The target is a DinB family protein from Gammaproteobacteria.

Target sequence: MDINLLIKDSVSCLDQCEALLNMISEEAYVEQTQVSATIGTHMRHLLDRFQCLFSGQPYRTADYDARKRDKSIETNMAAARLVSVTLKRRLSDLWRHEKKGVGQRVELGVELSVRESVHHASPQISGSSNLQRELMGMITHGTHHLALMVMIGKQLRYELHKDFGKAPSTIVHERG

Starting binder: MRTIREIIKSYSRDVKAVTEAAKKQFDKNVAAGDSEGNRKLLQALQKRLAKLMDEAMEQVDELLDE

This is the structural model for those sequences.
Amino acid sequence: MDINLLIKDSVSCLDQCEALLNMISEEAYVEQTQVSATIGTHMRHLLDRFQCLFSGQPYRTADYDARKRDKSIETNMAAARLVSVTLKRRLSDLWRHEKKGVGQRVELGVELSVRESVHHASPQISGSSNLQRELMGMITHGTHHLALMVMIGKQLRYELHKDFGKAPSTIVHERG
Amino acid sequence: MRTIREIIKSYSRDVKAVTEAAKKQFDKNVAAGDSEGNRKLLQALQKRLAKLMDEAMEQVDELLDE
């Protein structure tokens, strides 16, 4: 159950990245300011964290060198779009119950729990808990960088929606 | 009165602090087998992050209106 909400929020984070990329110019994307790193740098930090999740998921083979290789995201909006779209497809695959006869993946959020994934560790290293922790970290990390990109975009005088950078559950709560 | 750079630094610091605290509590809840506690923790974290963001954005908007 909870894992599906985290996946939904992760996809929303990437949707907002793509929306931001559609609202700013290539010059704004790489503009150096005294406020913070460039929008492109923040975009790379966000997308690298998402890529790292899939590189080591579920087995924590996080490859920090792979993140460094993809620095084109910092300066190339088309590269960032491609990575974002690819990540959304991977997250959607985690969400889906399309394997035949296994429409129980959501109910078996336990499968992703990999309750015995670490066998040697106490219950919590049993995967499900660890995956939820990694998704939580990914969403908070991504939301943080989105907020920074929005603040930089405002500094550059782009008109950005006030709810940019918020998780869907947060947006509904704020309107309620 | 803060500059936008200072607003961003303060926001980033606060986000790191609440996120680190949430990660520690998450691990404790996992060790205790308390999955409902983790569900509530994630909701609370999202609300706190939204509040921090709203406060930071409001300060940025005030500076840009000057």

All structures and binding effects here are computed estimates, and only experiments could confirm them.

The first mutant combines Met53Gln and Met57Phe in the binder's second helix, and predicted binding improves. The starting binder cannot be placed reliably on the target, but this one can. Gln53 rests against target Ala147 and hydrogen-bonds to the backbone of Phe164, while Phe57 lies on target Ala147, Val150, Met151 and Lys154. A polar anchor beside a hydrophobic contact could help fix the helix in place, though their contributions cannot be separated. This becomes the working design.

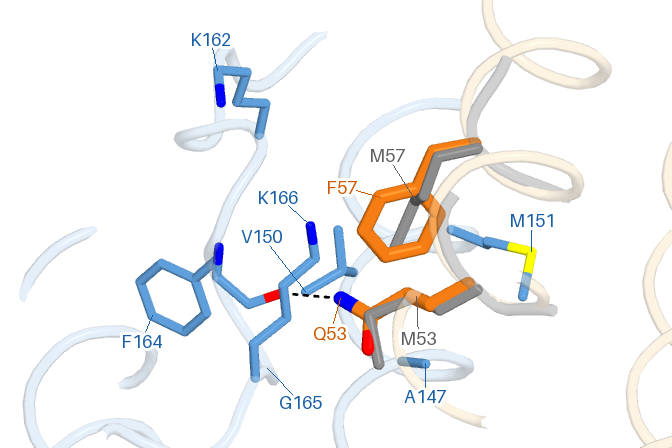
Met53Gln and Met57Phe are shown near target Ala147, Val150, Met151 and Phe164, with old side chains in gray, new ones in orange and target residues in blue. Here and below, any dashes link polar atoms that lie close in one sampled model; the text goes by what most predictions agree on, which may be fewer bonds.

Next is Lys23His, in the first helix, and the computed verdict is an improved binder. The lysine sits close to target Arg49, another positive charge, whereas the mostly neutral histidine leans on target Met136. Relief of that repulsion plausibly outweighs the loss of a contact between binder Ile4 and target Val35. His23 is kept.

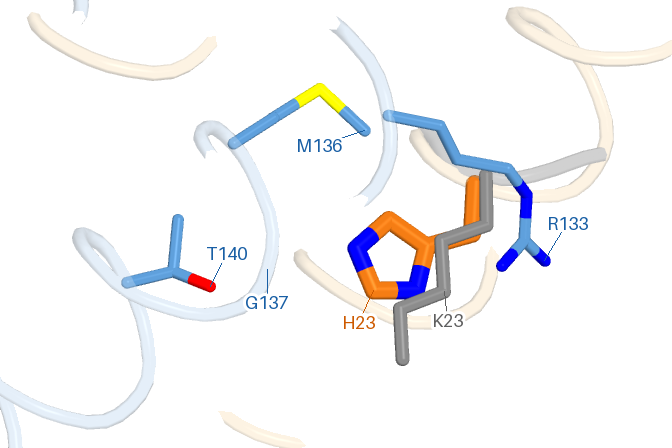
Lys23His is shown with target Arg133, Met136, Gly137 and Thr140.

Leu64Asp, near the end of the second helix, is expected to weaken binding greatly. The leucine lies against target Lys154, Gln155 and Arg157, and its backbone hydrogen-bonds to Arg157. With aspartate, the model finds no dependable placement. An acid might look attractive beside lysine and arginine, but their long stems are hydrophobic, and covering them seems to matter more here. Leu64 stays.

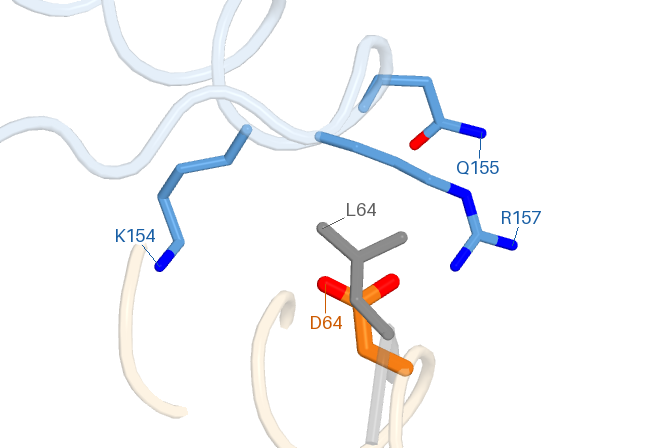
Leu64Asp is shown with target Lys154, Gln155 and Arg157.

The binder bearing Asp54Arg, in the second helix, falls far below the working design in the predictions. Asp54 forms a salt bridge with target Lys166, although it also sits near the like-charged Asp163. Arginine leaves the docking uncertain, probably because it brings a bulky positive group up to that lysine. The replacement is dropped.

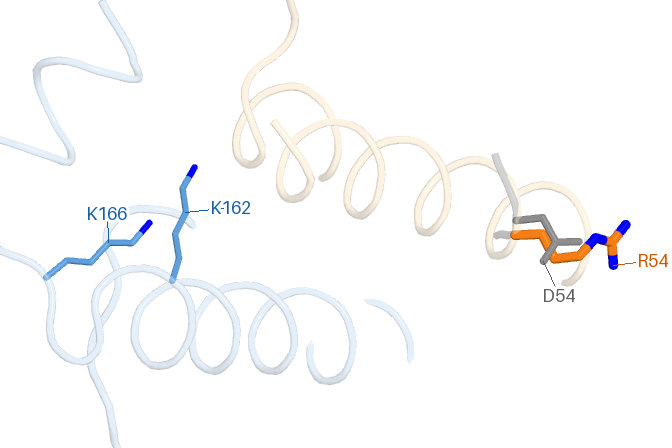
Asp54Arg is shown with target Lys162 and Lys166.

With Leu45Tyr, also in the second helix, predicted binding worsens sharply. Leu45 makes a hydrophobic contact with target Met136, while the tyrosine mutant has no well-defined bound arrangement. A longer side chain with a polar tip may fit this spot poorly, and the leucine is retained.

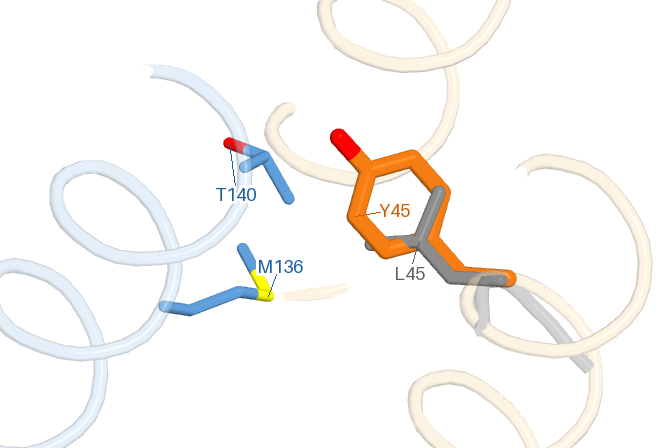
Leu45Tyr is shown with target Met136 and Thr140, with the mutant laid onto the earlier design's pose.

For Phe57Leu, the computed verdict is a severely impaired binder. The ring spans target Ala147, Val150, Met151 and Lys154, and with the smaller leucine the binder can no longer be positioned with confidence. The interface as it stands may depend on that coverage, so Phe57 remains in the working design.

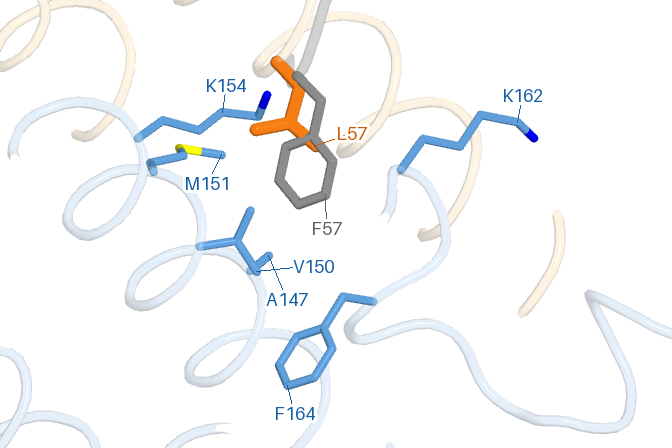
Phe57Leu is shown with target Ala147, Val150, Met151 and Lys154.

Ala56Leu, one position earlier, is expected to strengthen binding. The alanine touches target Met151, and the leucine only grazes Ala147, Leu148 and Met151, so its own contacts explain little. The surrounding interface shifts, however. Binder Ser12 meets target His144, and binder His23 settles against target Arg133 and hydrogen-bonds to its backbone. Binder Ile4, Tyr11 and Leu42 lose their contacts with target Gln155, Met151 and Met136, respectively. The extra bulk may adjust how the helices sit. Leu56 is carried forward.

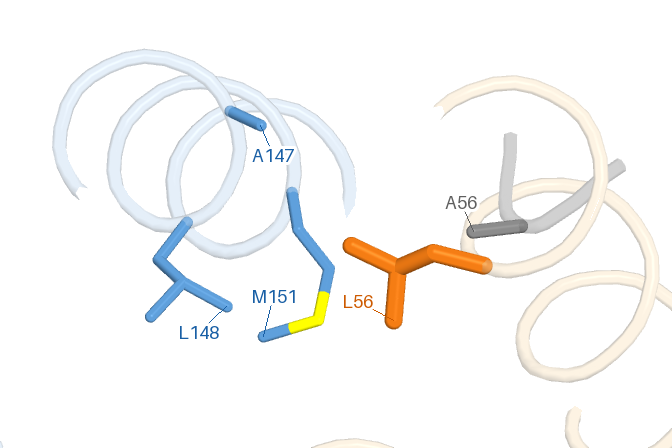
Ala56Leu is shown with target Ala147, Leu148 and Met151.

The binder bearing Phe26Asn and Gln46Phe, one in each helix, is predicted to perform about like the working design. Phe26 covers target Asn130, Gln132, Arg133 and Met136; asparagine keeps the Met136 contact and hydrogen-bonds to Gln132. Gln46 hydrogen-bonds to target Asp9 and touches Ala167, while phenylalanine instead meets Ile139 and makes a backbone hydrogen bond to Thr170. Binder Leu42 also trades target Leu5 for Met136, and binder Ser12 leaves target His144. Gains and losses may cancel, and neither replacement is adopted.

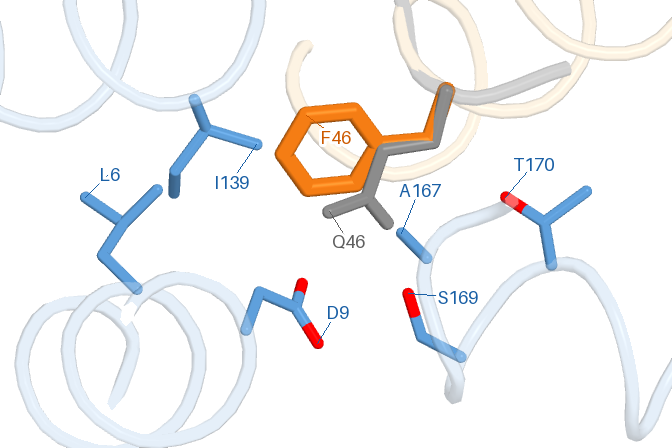
Gln46Phe is shown with target Asp9, Ile139, Ala167 and Thr170.

With Ile8Ala, in the first helix, predicted binding improves. Isoleucine contacts target Val35, Leu148 and Met151, and alanine keeps only Met151. Yet binder Ile4 now reaches target Met151 and Gln155, and binder Phe57 regains target Lys154. Binder His23 loses its hydrogen bond to the target's Arg133 backbone, and binder Leu42 leaves target Leu5. A smaller side chain may let its neighbours approach more closely, which shows why a replacement must be judged across the whole interface. Ala8 joins the working design.

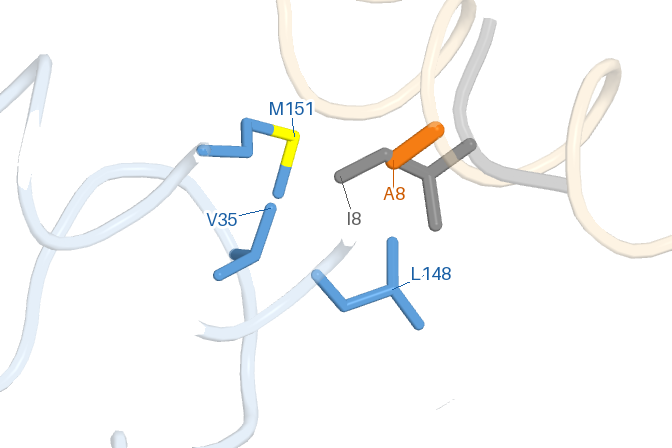
Ile8Ala is shown with target Val35, Leu148 and Met151.

Phe26Ile and Leu45Arg come together, and the computed verdict is an impaired binder. Ile26 still meets target Arg133 and Met136 but misses Gln132, which the ring reaches. Arg45 exchanges leucine's contact with target Met136 for a hydrogen bond to Thr140. Binder Gln43 gains a hydrogen bond to target His173, while binder His23 loses target Met136. Uncovering that methionine could cost more than the new bonds return, though neither replacement can be blamed alone. Both are discarded.

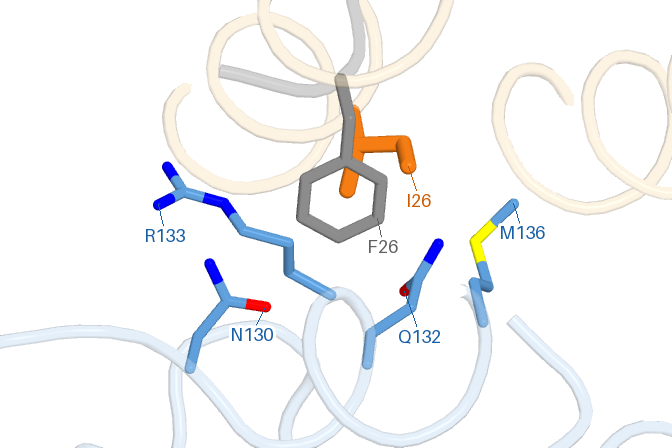
Phe26Ile is shown with target Asn130, Gln132, Arg133 and Met136.

Asp54Asn is expected to leave binding about unchanged. Asparagine turns the salt bridge with target Lys166 into a hydrogen bond and removes the repulsion from Asp163. Nearby, binder Gln53 shifts a hydrogen bond from the backbone of target Phe164 to that of Gly165. Binder Val60 gains target Lys154, while binder Leu42 and Ala50 lose target Met1 and Lys166. Taken with the arginine mutant, this suggests that position 54 needs a compact partner for the lysine, charged or not. The working design keeps Asp54.

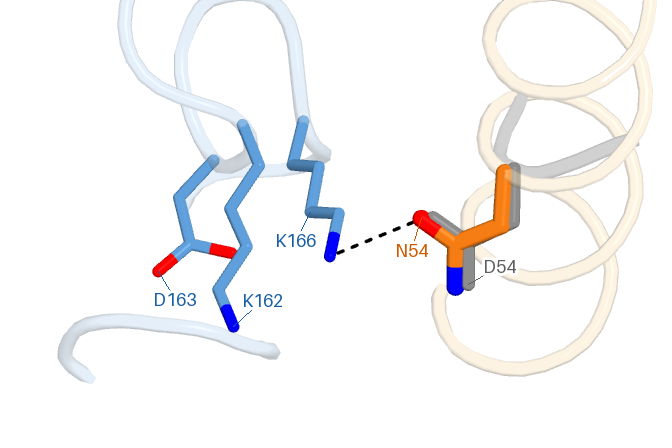
Asp54Asn is shown with target Lys162, Asp163 and Lys166.

The binder bearing Gln53Tyr underperforms the working design in the predictions. Glutamine lies against target Ala147 and Lys166 and hydrogen-bonds to the backbones of Lys162 and Phe164. Tyrosine adds contact with Gly165 and keeps most of these interactions, but loses the bond to Lys162. An amide seems better matched to this loop's backbone than a ring with a hydroxyl, and Gln53 stays.

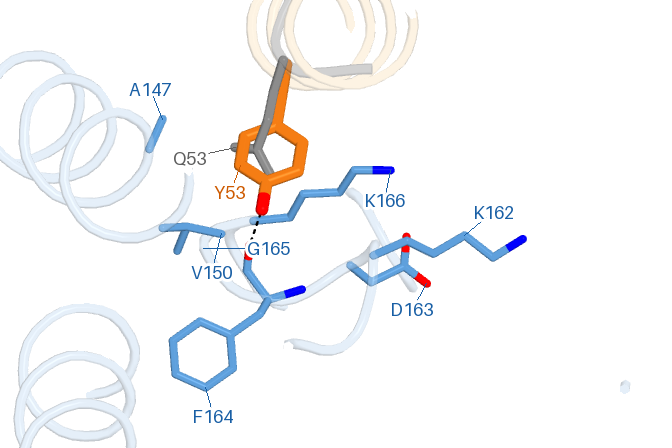
Gln53Tyr is shown with target Ala147, Lys162, Phe164, Gly165 and Lys166.

Leu45Tyr returns, now in a binder carrying Leu56 and Ala8, and predicted binding worsens sharply. Leucine's contact with target Met136 again gives way to an uncertain placement. The same result in two backgrounds points to a poor local fit for tyrosine, and Leu45 is retained.

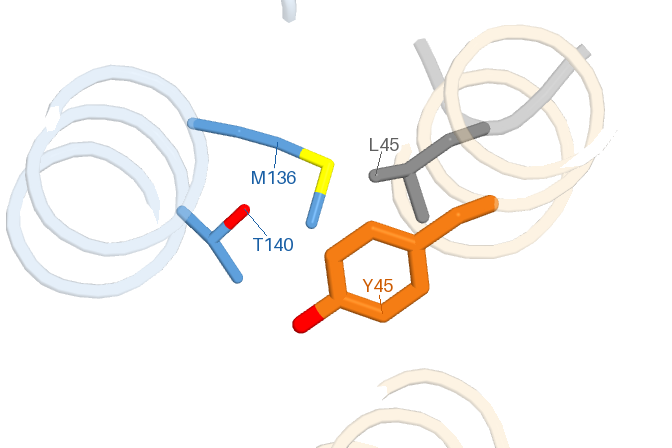
Leu45Tyr is shown with target Met136 and Thr140.

For Ala8His with Asn38Met, one in each helix, the computed verdict is a severely impaired binder. Ala8 sits against target Met151 and Asn38 only brushes target Met1; the double mutant cannot be docked reliably. Crowding by histidine would agree with the earlier preference for alanine over isoleucine, but Met38 could also be responsible. Neither is kept.

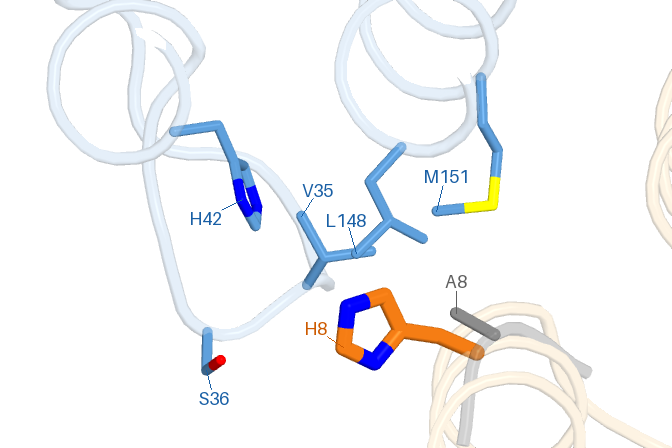
Ala8His is shown with target Val35, Leu148 and Met151.

Asp27Glu, in the first helix, is expected to weaken binding greatly. Both acids form a salt bridge with target Arg133, and glutamate is longer by just one methylene group. The contacts do not explain so large a drop. Asp27 stays.

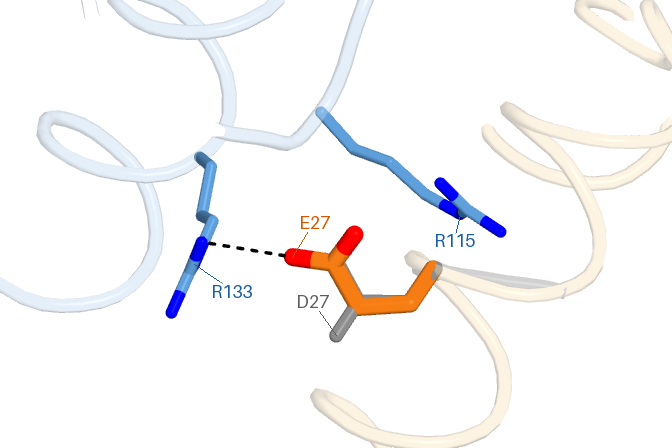
Asp27Glu is shown with target Arg115 and Arg133, with the old binder laid onto the new pose.

The binder bearing Gln53Glu falls far short of the working design in the predictions. It adopts a different pose, in which Glu53 hydrogen-bonds to target His144 and no longer holds the backbones of Lys162 and Phe164. Glutamate has nearly the shape of glutamine, but it is charged and cannot donate hydrogen bonds, which may explain why it leaves the loop. The replacement is dropped.

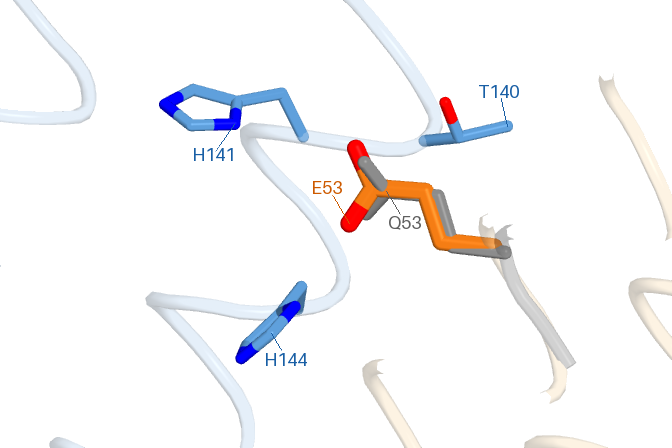
Gln53Glu is shown with target Thr140, His141 and His144, with the old binder laid onto the new pose.

With Asp61Ala and Leu64Phe, toward the end of the second helix, predicted binding worsens sharply. Asp61 forms a salt bridge with target Lys154, and Leu64 rests on Lys154 and Gln155. The mutant's position on the target is uncertain. The missing charge, the bulkier ring or both could be the cause, and both original residues remain.

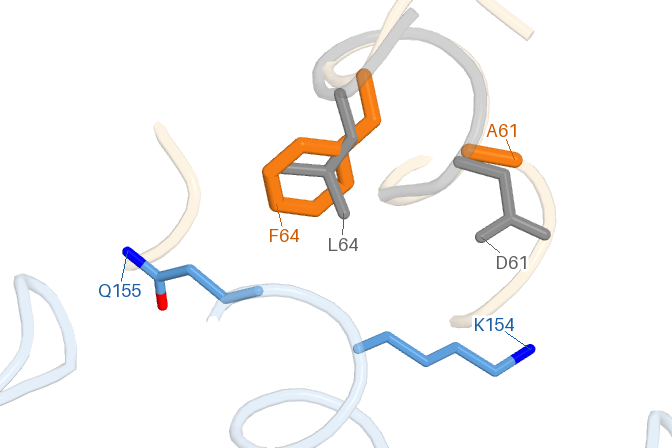
Asp61Ala and Leu64Phe are shown with target Lys154 and Gln155.

Leu42Tyr is paired with Phe57Leu, both in the second helix, and the computed verdict is an improved binder. Leu42 touches target Met1, Leu6 and Met136. Tyrosine keeps these, adds Leu5 and Ile139, and hydrogen-bonds to Asp9, so both its ring and its polar tip appear well suited. Position 57 exchanges target Ala147 for Met151 while holding Val150 and Lys154, and binder Leu56 takes up Ala147. Phe57Leu fares badly on its own earlier, so Leu56, Ala8 or Tyr42 may now compensate for the smaller side chain. No mutant isolates Tyr42, and both replacements are carried forward.

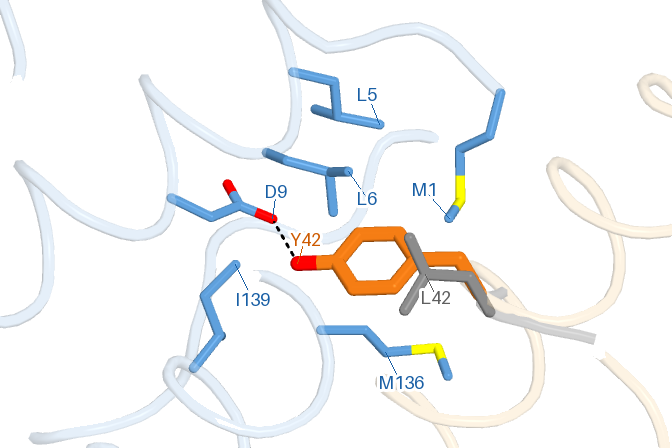
Leu42Tyr is shown with target Met1, Leu5, Leu6, Asp9, Met136 and Ile139.

This is the best design overall, with a confidently modelled interface and far better predicted binding than the start. It carries Ile8Ala, Lys23His, Leu42Tyr, Met53Gln, Ala56Leu and Met57Leu.

Final binder: MRTIREIAKSYSRDVKAVTEAAHKQFDKNVAAGDSEGNRKLYQALQKRLAKLQDELLEQVDELLDE

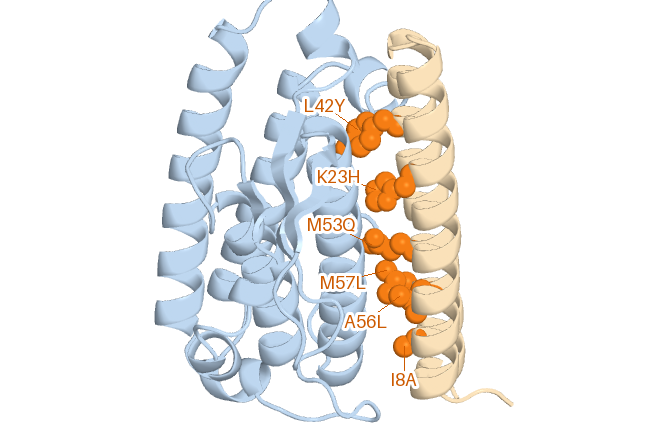
The whole final complex is shown with the target in pale blue, the binder in pale orange and the side chains that differ from the start as orange spheres.

For this target, the predictions favor two helices covering two largely hydrophobic patches. Around target Met136, they favor binder His23, Phe26 and Leu45, with Tyr42 reaching toward the target's N-terminal helix and Asp9. Around target Ala147 to Gln155, they favor a small residue at binder position 8, leucine at 56 and 64, and a hydrophobic residue at 57 whose best size depends on the rest of the binder. Between the patches, binder Tyr11, Ser12 and Val15 meet target His144, though none is varied here.

The favored polar anchors are binder Gln53 on the backbone of the target's Lys162 to Phe164 loop, Asp27 at target Arg133, and aspartate or asparagine at 54 beside target Lys166. Binder Asp61 pairs with target Lys154 but is never tested alone. The predictions argue against positive charge at binder positions 23 and 54, tyrosine at 45, tyrosine or glutamate at 53, aspartate at 64, and even the modest lengthening of Asp27 to glutamate.